# Fitting a helical minibinder to the isomerase HisA

A surface that mixes acidic and basic side chains with exposed loop backbone and a few hydrophobic groups poses an awkward chemical problem. Its polar groups are already well served by water, and a binder has to compensate for whatever hydration it strips away. The site in this run was such a surface, on 1-(5-phosphoribosyl)-5-[(5-phosphoribosylamino)methylideneamino]imidazole-4-carboxamide isomerase, or HisA, an enzyme of histidine biosynthesis.

Target sequence: MKQNLIVMLTFNDETVKNAKECFLACKDLPVKDWGFKDIGLPRDEMVDLVKTMKAEGKVTNLEIVSLSEEEGLAGAKIAVEAGFDVLMGTVYYDSIRDYLKGTGVKYYPFCGKVYGHPSILDGTIEEVTAHARELEAKGVDGIDLLSYRYTGDAVTLLGEVVKAVNIPVVSAGSIDTYERIMEVVGTGADGMTMGSALFAQKFKKDGSFRENLELVCDYMAKH

The starting design was a two-helix minibinder of 63 residues: MTEEEREELEERERFLERDLAEVEARYGRHADGELTEEEVRALERMMANYRRLLAAVRRELRR

Predicted starting complex, target first:
Amino acid sequence: MKQNLIVMLTFNDETVKNAKECFLACKDLPVKDWGFKDIGLPRDEMVDLVKTMKAEGKVTNLEIVSLSEEEGLAGAKIAVEAGFDVLMGTVYYDSIRDYLKGTGVKYYPFCGKVYGHPSILDGTIEEVTAHARELEAKGVDGIDLLSYRYTGDAVTLLGEVVKAVNIPVVSAGSIDTYERIMEVVGTGADGMTMGSALFAQKFKKDGSFRENLELVCDYMAKH
Amino acid sequence: MTEEEREELEERERFLERDLAEVEARYGRHADGELTEEEVRALERMMANYRRLLAAVRRELRR
């Protein structure tokens, strides 16, 4: 799973209304992991999109940004009910992990001290790596690290977290340049998420979502 | 440095400037009482980090 791109059909913190169209226009591209949020689409459309993605052999990711146990549990219930493969995000709580046991939904909680809106990732590198080891010991399936929201050196933090654990580490968010793609790749992280950058045409001005995603896929294949 | 290396640094400079401006705008809202003391100090650390990275890129571009 090294260097896995997780494409998020989200802009401005919610699933785009034409998410299914975007997915179908891009399903032939070499992207195994797709995701979106519980906000932006009605529930029946969320379920339909998950089924559509799974019919195309894709791994489905629900992204939940939550600080509370109650919100995290609500997100876990949505992930199970809609048939997602992975729940990404949430501040870790034992109850969330326990709810997901036996459901087939993999759990990638936030690592480090996450707070604020938009999210801030805080803590010393030692504190964050210790938390990563604690999460691994708790039996989570991977780690959602908000690297570029870190108050210090994002690349150094990501690299140290990758070294600290044996479970997958995903660098989530704010990867909107080729340089940041290569920074993440250089750390040995197992994956990265990208959404807003594609809709904001960061890789090709005036390019479609597909044209931007294709450029990213081509870039990653060469590197 | 090659032309390609210079172009990459210039692009990095532009993106760091954009990211710093976003954090600065968020930080400016603390005057409206919308940020906790903890958030204010975290944003100050983020700005310091971006400024350090930007200074390093600008130093490379002057070589």

All structures and outcomes here were predictions, with no experimental measurement behind them. Mutations always refer to the binder, and every residue numbered above 100 belongs to the target.

## Trial 1: F15T/E38Q/R59A

These mutations replaced a phenylalanine on helix 1, and a glutamate and an arginine on helix 2. The starting design had no reliable placement on the target, so the old residues had no assignable contacts.

The variant ranked higher and became the running best. It now adopted a defined pose, with Q38 against target Y115, T15 just grazing target T177, E179 and R180, and A59 making no lasting contact. Losing the bulky ring or the charge at position 38 may have let the helices settle, but no single mutation could be credited.

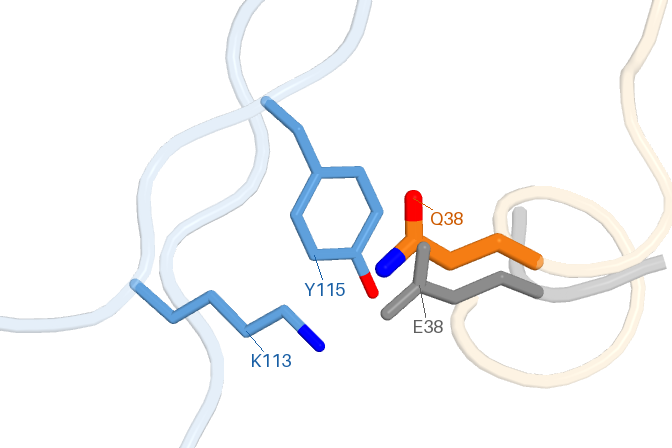
E38Q beside target K113 and Y115, with the old side chain in gray, the new one in orange and target residues in blue. The close-ups each come from a single predicted structure, whose polar contacts are dashed; the description keeps to bonds found in a majority of the models.

## Trial 2: D19A

On helix 1, D19 formed a salt bridge with target R180, and alanine removed its carboxylate. The mutation was predicted to diminish binding sharply and was dropped. The binder could no longer be placed with confidence, which suggested that the pairing with R180 helped hold helix 1 in position.

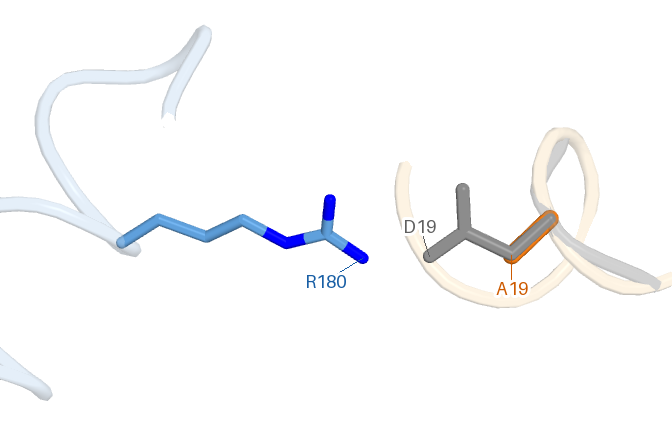
D19A overlaid on the earlier design's pose, with target R180.

## Trial 3: E11P/N49L

Binder E11 only brushed target T177 and E179, while N49, on helix 2, lay against target G152 and hydrogen-bonded to its backbone. With proline and leucine in their places, the design came out far behind in the prediction, and the running best stood.

No dependable pose remained. Either mutation could have been responsible, since proline disrupts a helix and leucine has no side-chain amide to offer the target backbone.

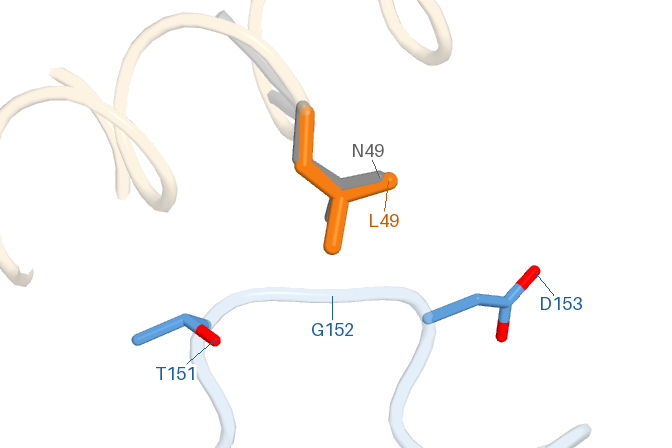
N49L overlaid on the earlier design's pose, near target T151, G152 and D153.

## Trial 4: E11R/R18E

This trial reversed two charges on helix 1. E11 sat lightly against target T177 and E179, and R18 made a salt bridge with target D176 while lying close to the like charges of R180 and K202.

The predicted effect was strongly negative, and neither mutation was kept. The binder lost its defined placement. Although glutamate at position 18 might have suited the basic neighbours, it would also have faced D176 with a like charge. That was a plausible cost, but it could not be separated from the effect of E11R.

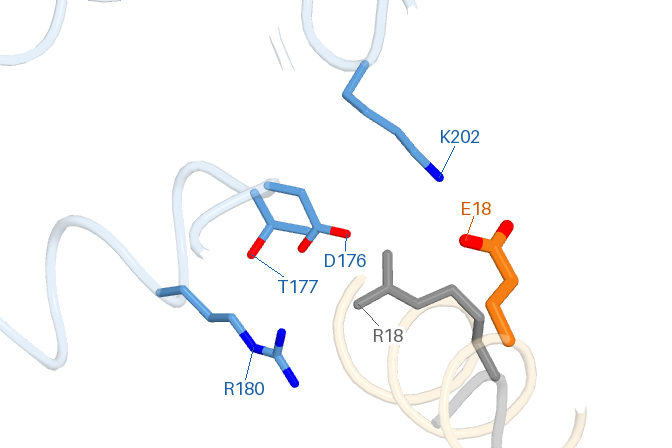
R18E among target D176, T177, R180 and K202.

## Trial 5: A42T/R45H

On helix 2, the methyl group of A42 nestled against target Y115 and I120, and one turn along, R45 formed a salt bridge with target D122. Changing them to threonine and histidine made the design rank far lower, so it was set aside.

The prediction gave no trustworthy arrangement of the complex. Threonine may have crowded the space that alanine fitted, and histidine, shorter than arginine and mostly neutral, would probably have been a poor partner for D122.

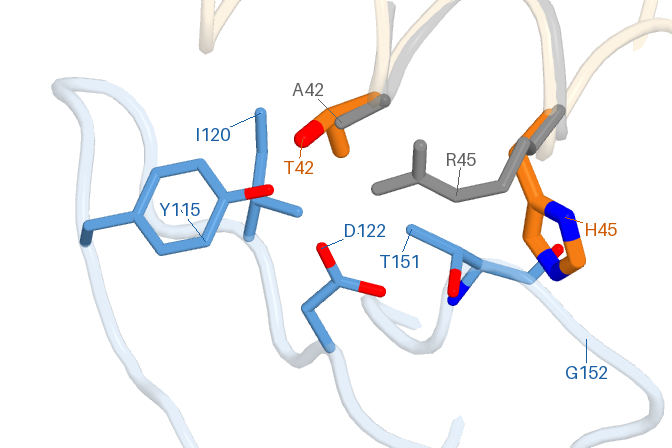
A42T/R45H overlaid on the earlier design's pose, with target Y115, I120, D122, T151 and G152.

## Trial 6: E11A

Here E11, with its glancing contacts to target T177 and E179, was mutated alone. The alanine variant came out far behind in the prediction and was discarded.

It had no settled pose, a result that such slight contacts did not explain, particularly as alanine is comfortable in a helix. It did show that losing E11 could have been enough to account for trials 3 and 4.

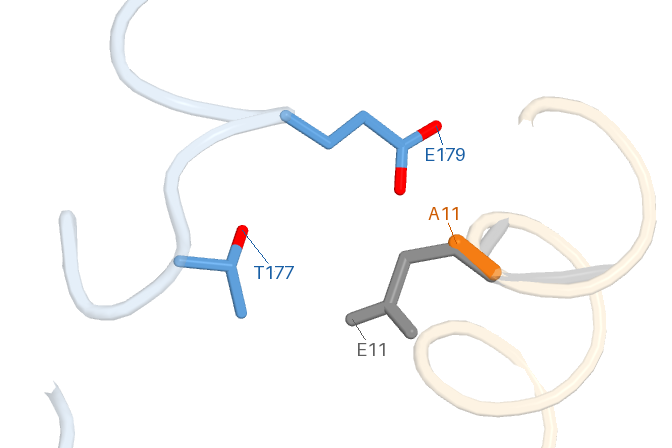
E11A overlaid on the earlier design's pose, beside target T177 and E179.

## Trial 7: D19E/N49I

One mutation lengthened the acid paired with target R180, and the other put isoleucine in place of the amide bonded to the backbone of target G152. Together they were predicted to diminish binding greatly, leaving the running best unchanged.

No new contacts could be read with confidence. Isoleucine cannot make a side-chain hydrogen bond, which offered one explanation, but the longer acid might equally have disturbed the fit.

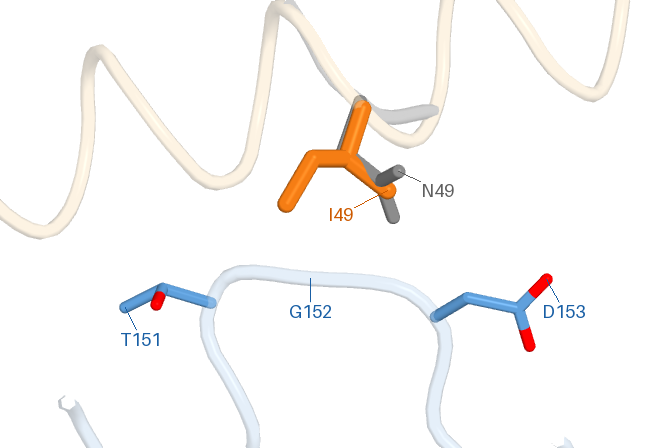
N49I overlaid on the earlier design's pose, near target T151, G152 and D153.

## Trial 8: D19E

Tried alone, D19E kept the charge that paired with target R180 and added one methylene group. The design ranked far lower and was not carried forward.

Again the binder found no reliable position. Since both alanine and glutamate fared badly, position 19 appeared to need a carboxylate at the particular reach of aspartate. This also meant that trial 7 said little about N49I.

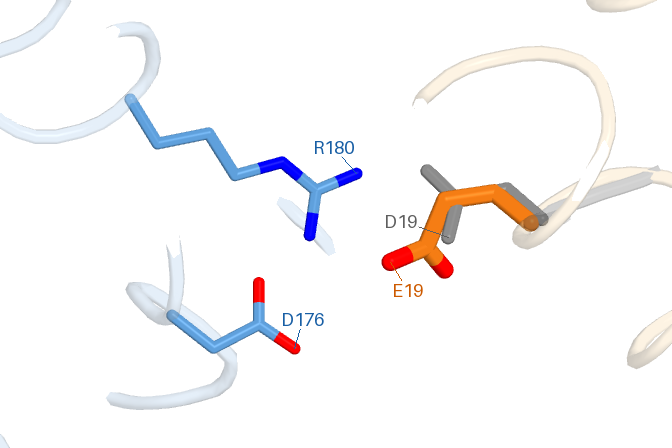
D19E overlaid on the earlier design's pose, with target D176 and R180.

## Trial 9: A42I

Isoleucine brought a larger hydrophobic group to the spot where A42 met target Y115 and I120. The predicted effect was large and negative, so alanine stayed.

The variant lacked a well-defined binding mode. Extra hydrocarbon helps only where there is room for it, and the helix probably lay too close to the target to admit a β-branched side chain. The threonine variant of trial 5 was consistent with that reading.

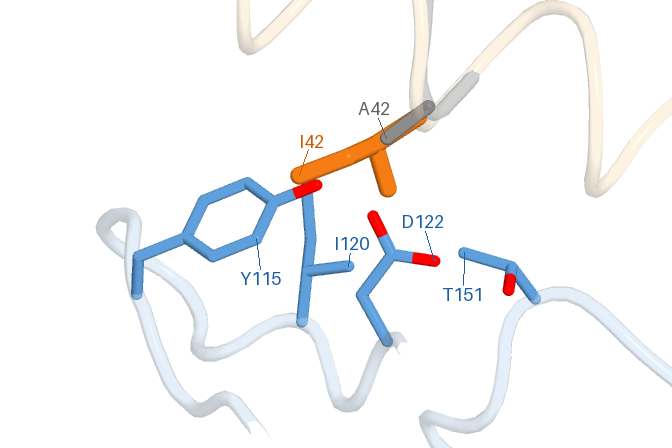
A42I overlaid on the earlier design's pose, with target Y115, I120, D122 and T151.

## Trial 10: D19E/R26Y/M46R

Before these mutations, D19 paired with target R180, and M46 rested on target T151. R26, on helix 1, lay against target P118 and I120 and hydrogen-bonded to the P118 backbone.

The triple mutant came out far behind in the prediction, and the running best was retained. Its placement was too uncertain to interpret. D19E had already produced such a loss alone, so nothing could be concluded about the other two mutations.

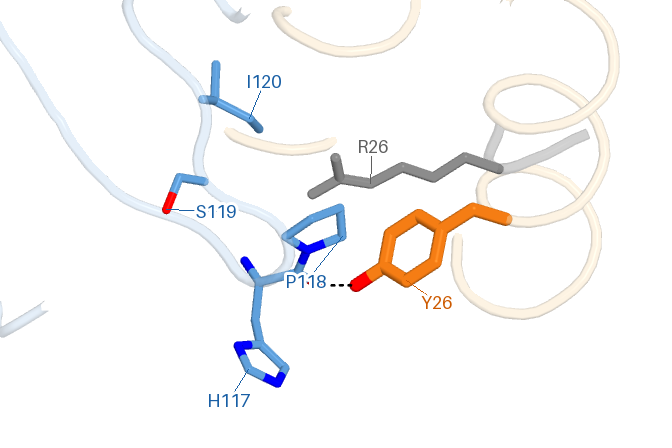
R26Y beside target H117, P118, S119 and I120.

## Trial 11: R26Y

This time tyrosine was the only change, replacing the arginine that touched target P118 and I120 and bonded to the P118 backbone. The mutation was predicted to boost binding, and the variant became the running best.

Y26 hydrogen-bonded to the backbone of target H117 and P118 and packed against H117, P118 and I120. Elsewhere, binder R29 gained a hydrogen bond to the H117 backbone, and M46 reached target Y150. A rigid ring tipped with a hydroxyl probably suited this loop by covering its nonpolar surface while satisfying its backbone. In trial 10, the accompanying mutations had evidently masked that benefit.

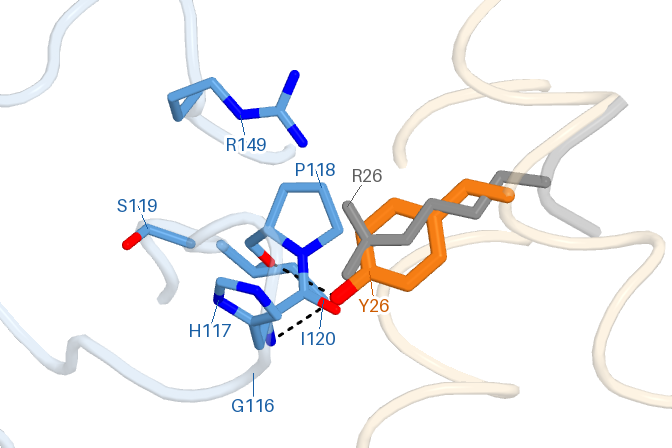
R26Y with target G116, H117, P118, S119, I120 and R149.

## Trial 12: D32R

Binder D32, at the end of helix 1, had no persistent contact with the target. Reversing its charge left the ranking essentially unchanged, and the running best kept aspartate. Arginine found no steady partner either, so the position probably lay too far from the interface for its charge to matter.

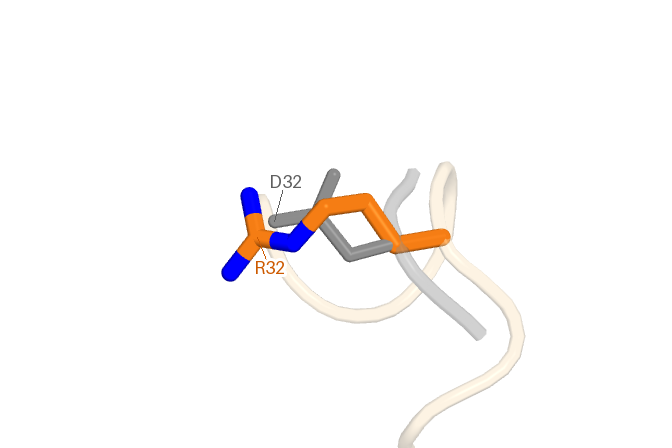
D32R, with no target residue near enough to be drawn.

## Trial 13: R29E/N49A/L53A

R29 and N49 hydrogen-bonded to the target backbone, at H117 and G152 respectively, whereas L53 made no regular target contact. The predicted effect of mutating all three was strongly negative, and the variant was rejected.

No convincing pose emerged. Losing the backbone hydrogen bonds was a likely cause, although trimming L53 could also have loosened the binder's own helical packing.

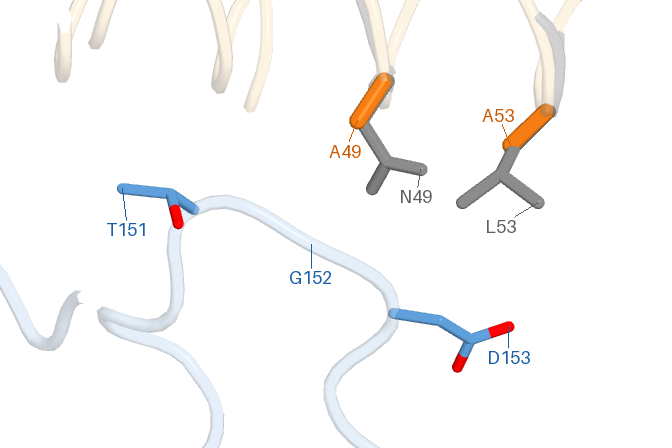
N49A/L53A overlaid on the earlier design's pose, with target T151, G152 and D153.

## Trial 14: Y26K/Q38M/A42V

All three positions faced one stretch of the target: Y26 engaged H117, P118 and I120, Q38 leaned on Y115, and A42 touched Y115 and I120. The variant ranked far lower, and none of its mutations was adopted.

The complex was no longer well defined. Lysine gave up the ring favored in trial 11, and valine put another β-branched residue at position 42. Either might have sufficed, leaving the effect of Q38M unknown.

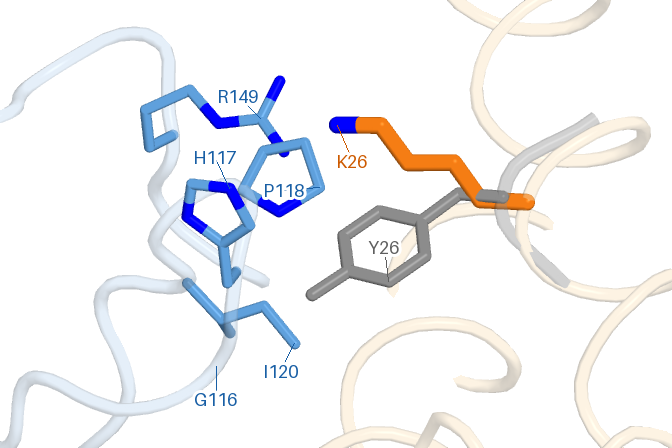
Y26K overlaid on the earlier design's pose, with target G116, H117, P118, I120 and R149.

## Trial 15: E8R/V57T

Neither E8, early in helix 1, nor V57, late in helix 2, touched the target consistently. With arginine and threonine there, the design came out ahead in the prediction and took over as the running best.

R8 lay against target E179 and formed a salt bridge with it, while T57 stayed out of the interface. Replacing an acid with a long basic side chain near E179 was the likelier source of the gain, though E8R was never tested alone.

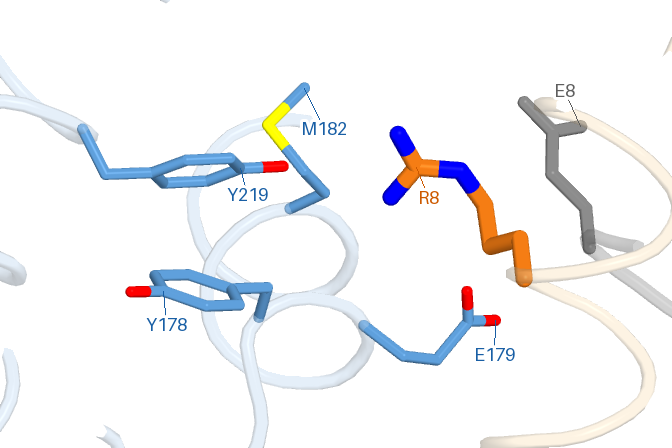
E8R with target Y178, E179, M182 and Y219.

## Trial 16: V23A

V23, on helix 1, had no stable contact with the target and was shortened to alanine. The predicted effect was positive, and the mutation joined the running best.

A23 made no stable target contact either, but binder E11 no longer sat close to the like charge of target E179. Alanine favors helices more than valine does and may have subtly adjusted helix 1. The contacts did not establish the cause.

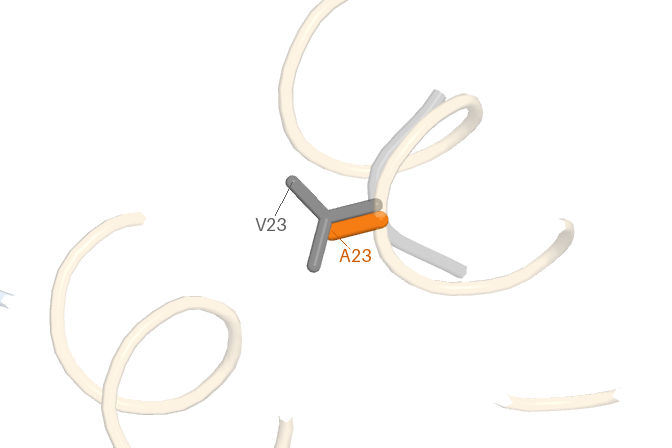
V23A, with no target residue close enough to be shown.

## What this target wants from a binder

The best design overall came from trial 16, carried E8R/F15T/V23A/R26Y/E38Q/V57T/R59A, and ranked far higher than the start, with a confidently predicted interface.

Final sequence: MTEEERERLEERERTLERDLAEAEAYYGRHADGELTEQEVRALERMMANYRRLLAATRAELRR

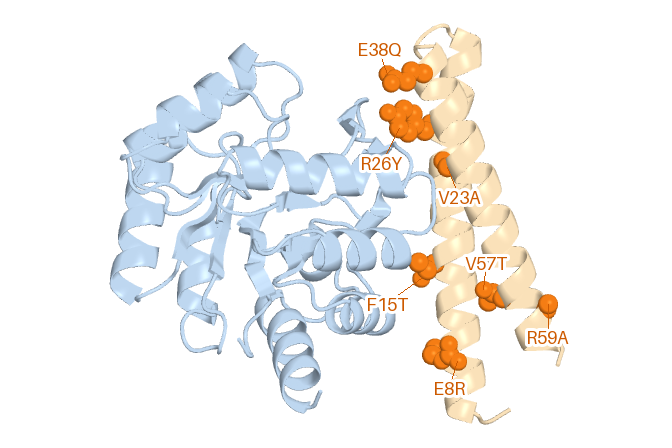
The whole final complex, with the target in pale blue, the binder in pale orange and side chains that differ from the start as orange spheres.

Along helix 1, the predictions favored charges matched to individual target residues: arginines at 8 and 12 for E179, arginine at 18 for D176, and specifically aspartate at 19 for R180. They also favored keeping glutamate at 11, against target T177, for reasons that remained unclear. Farther along, tyrosine at 26 combined packing with backbone hydrogen bonds at target H117 and P118, and R29 also bonded to the H117 backbone.

On helix 2, the favored arrangement placed a small alanine at 42 against target Y115 and I120, with Q38 and E39 on Y115, L43 on I120, and M46 on I120 and T151. Arginine at 45 paired with target D122, and asparagine at 49 bonded to the G152 backbone, although of these helix 2 positions only 42 was tested alone.

The predictions argued most clearly against removing or lengthening the acid at 19, trimming E11 to alanine, and adding branched bulk at 42. Combinations that gave up hydrogen bonds to the target backbone also ranked far lower, so those polar side chains looked worth preserving.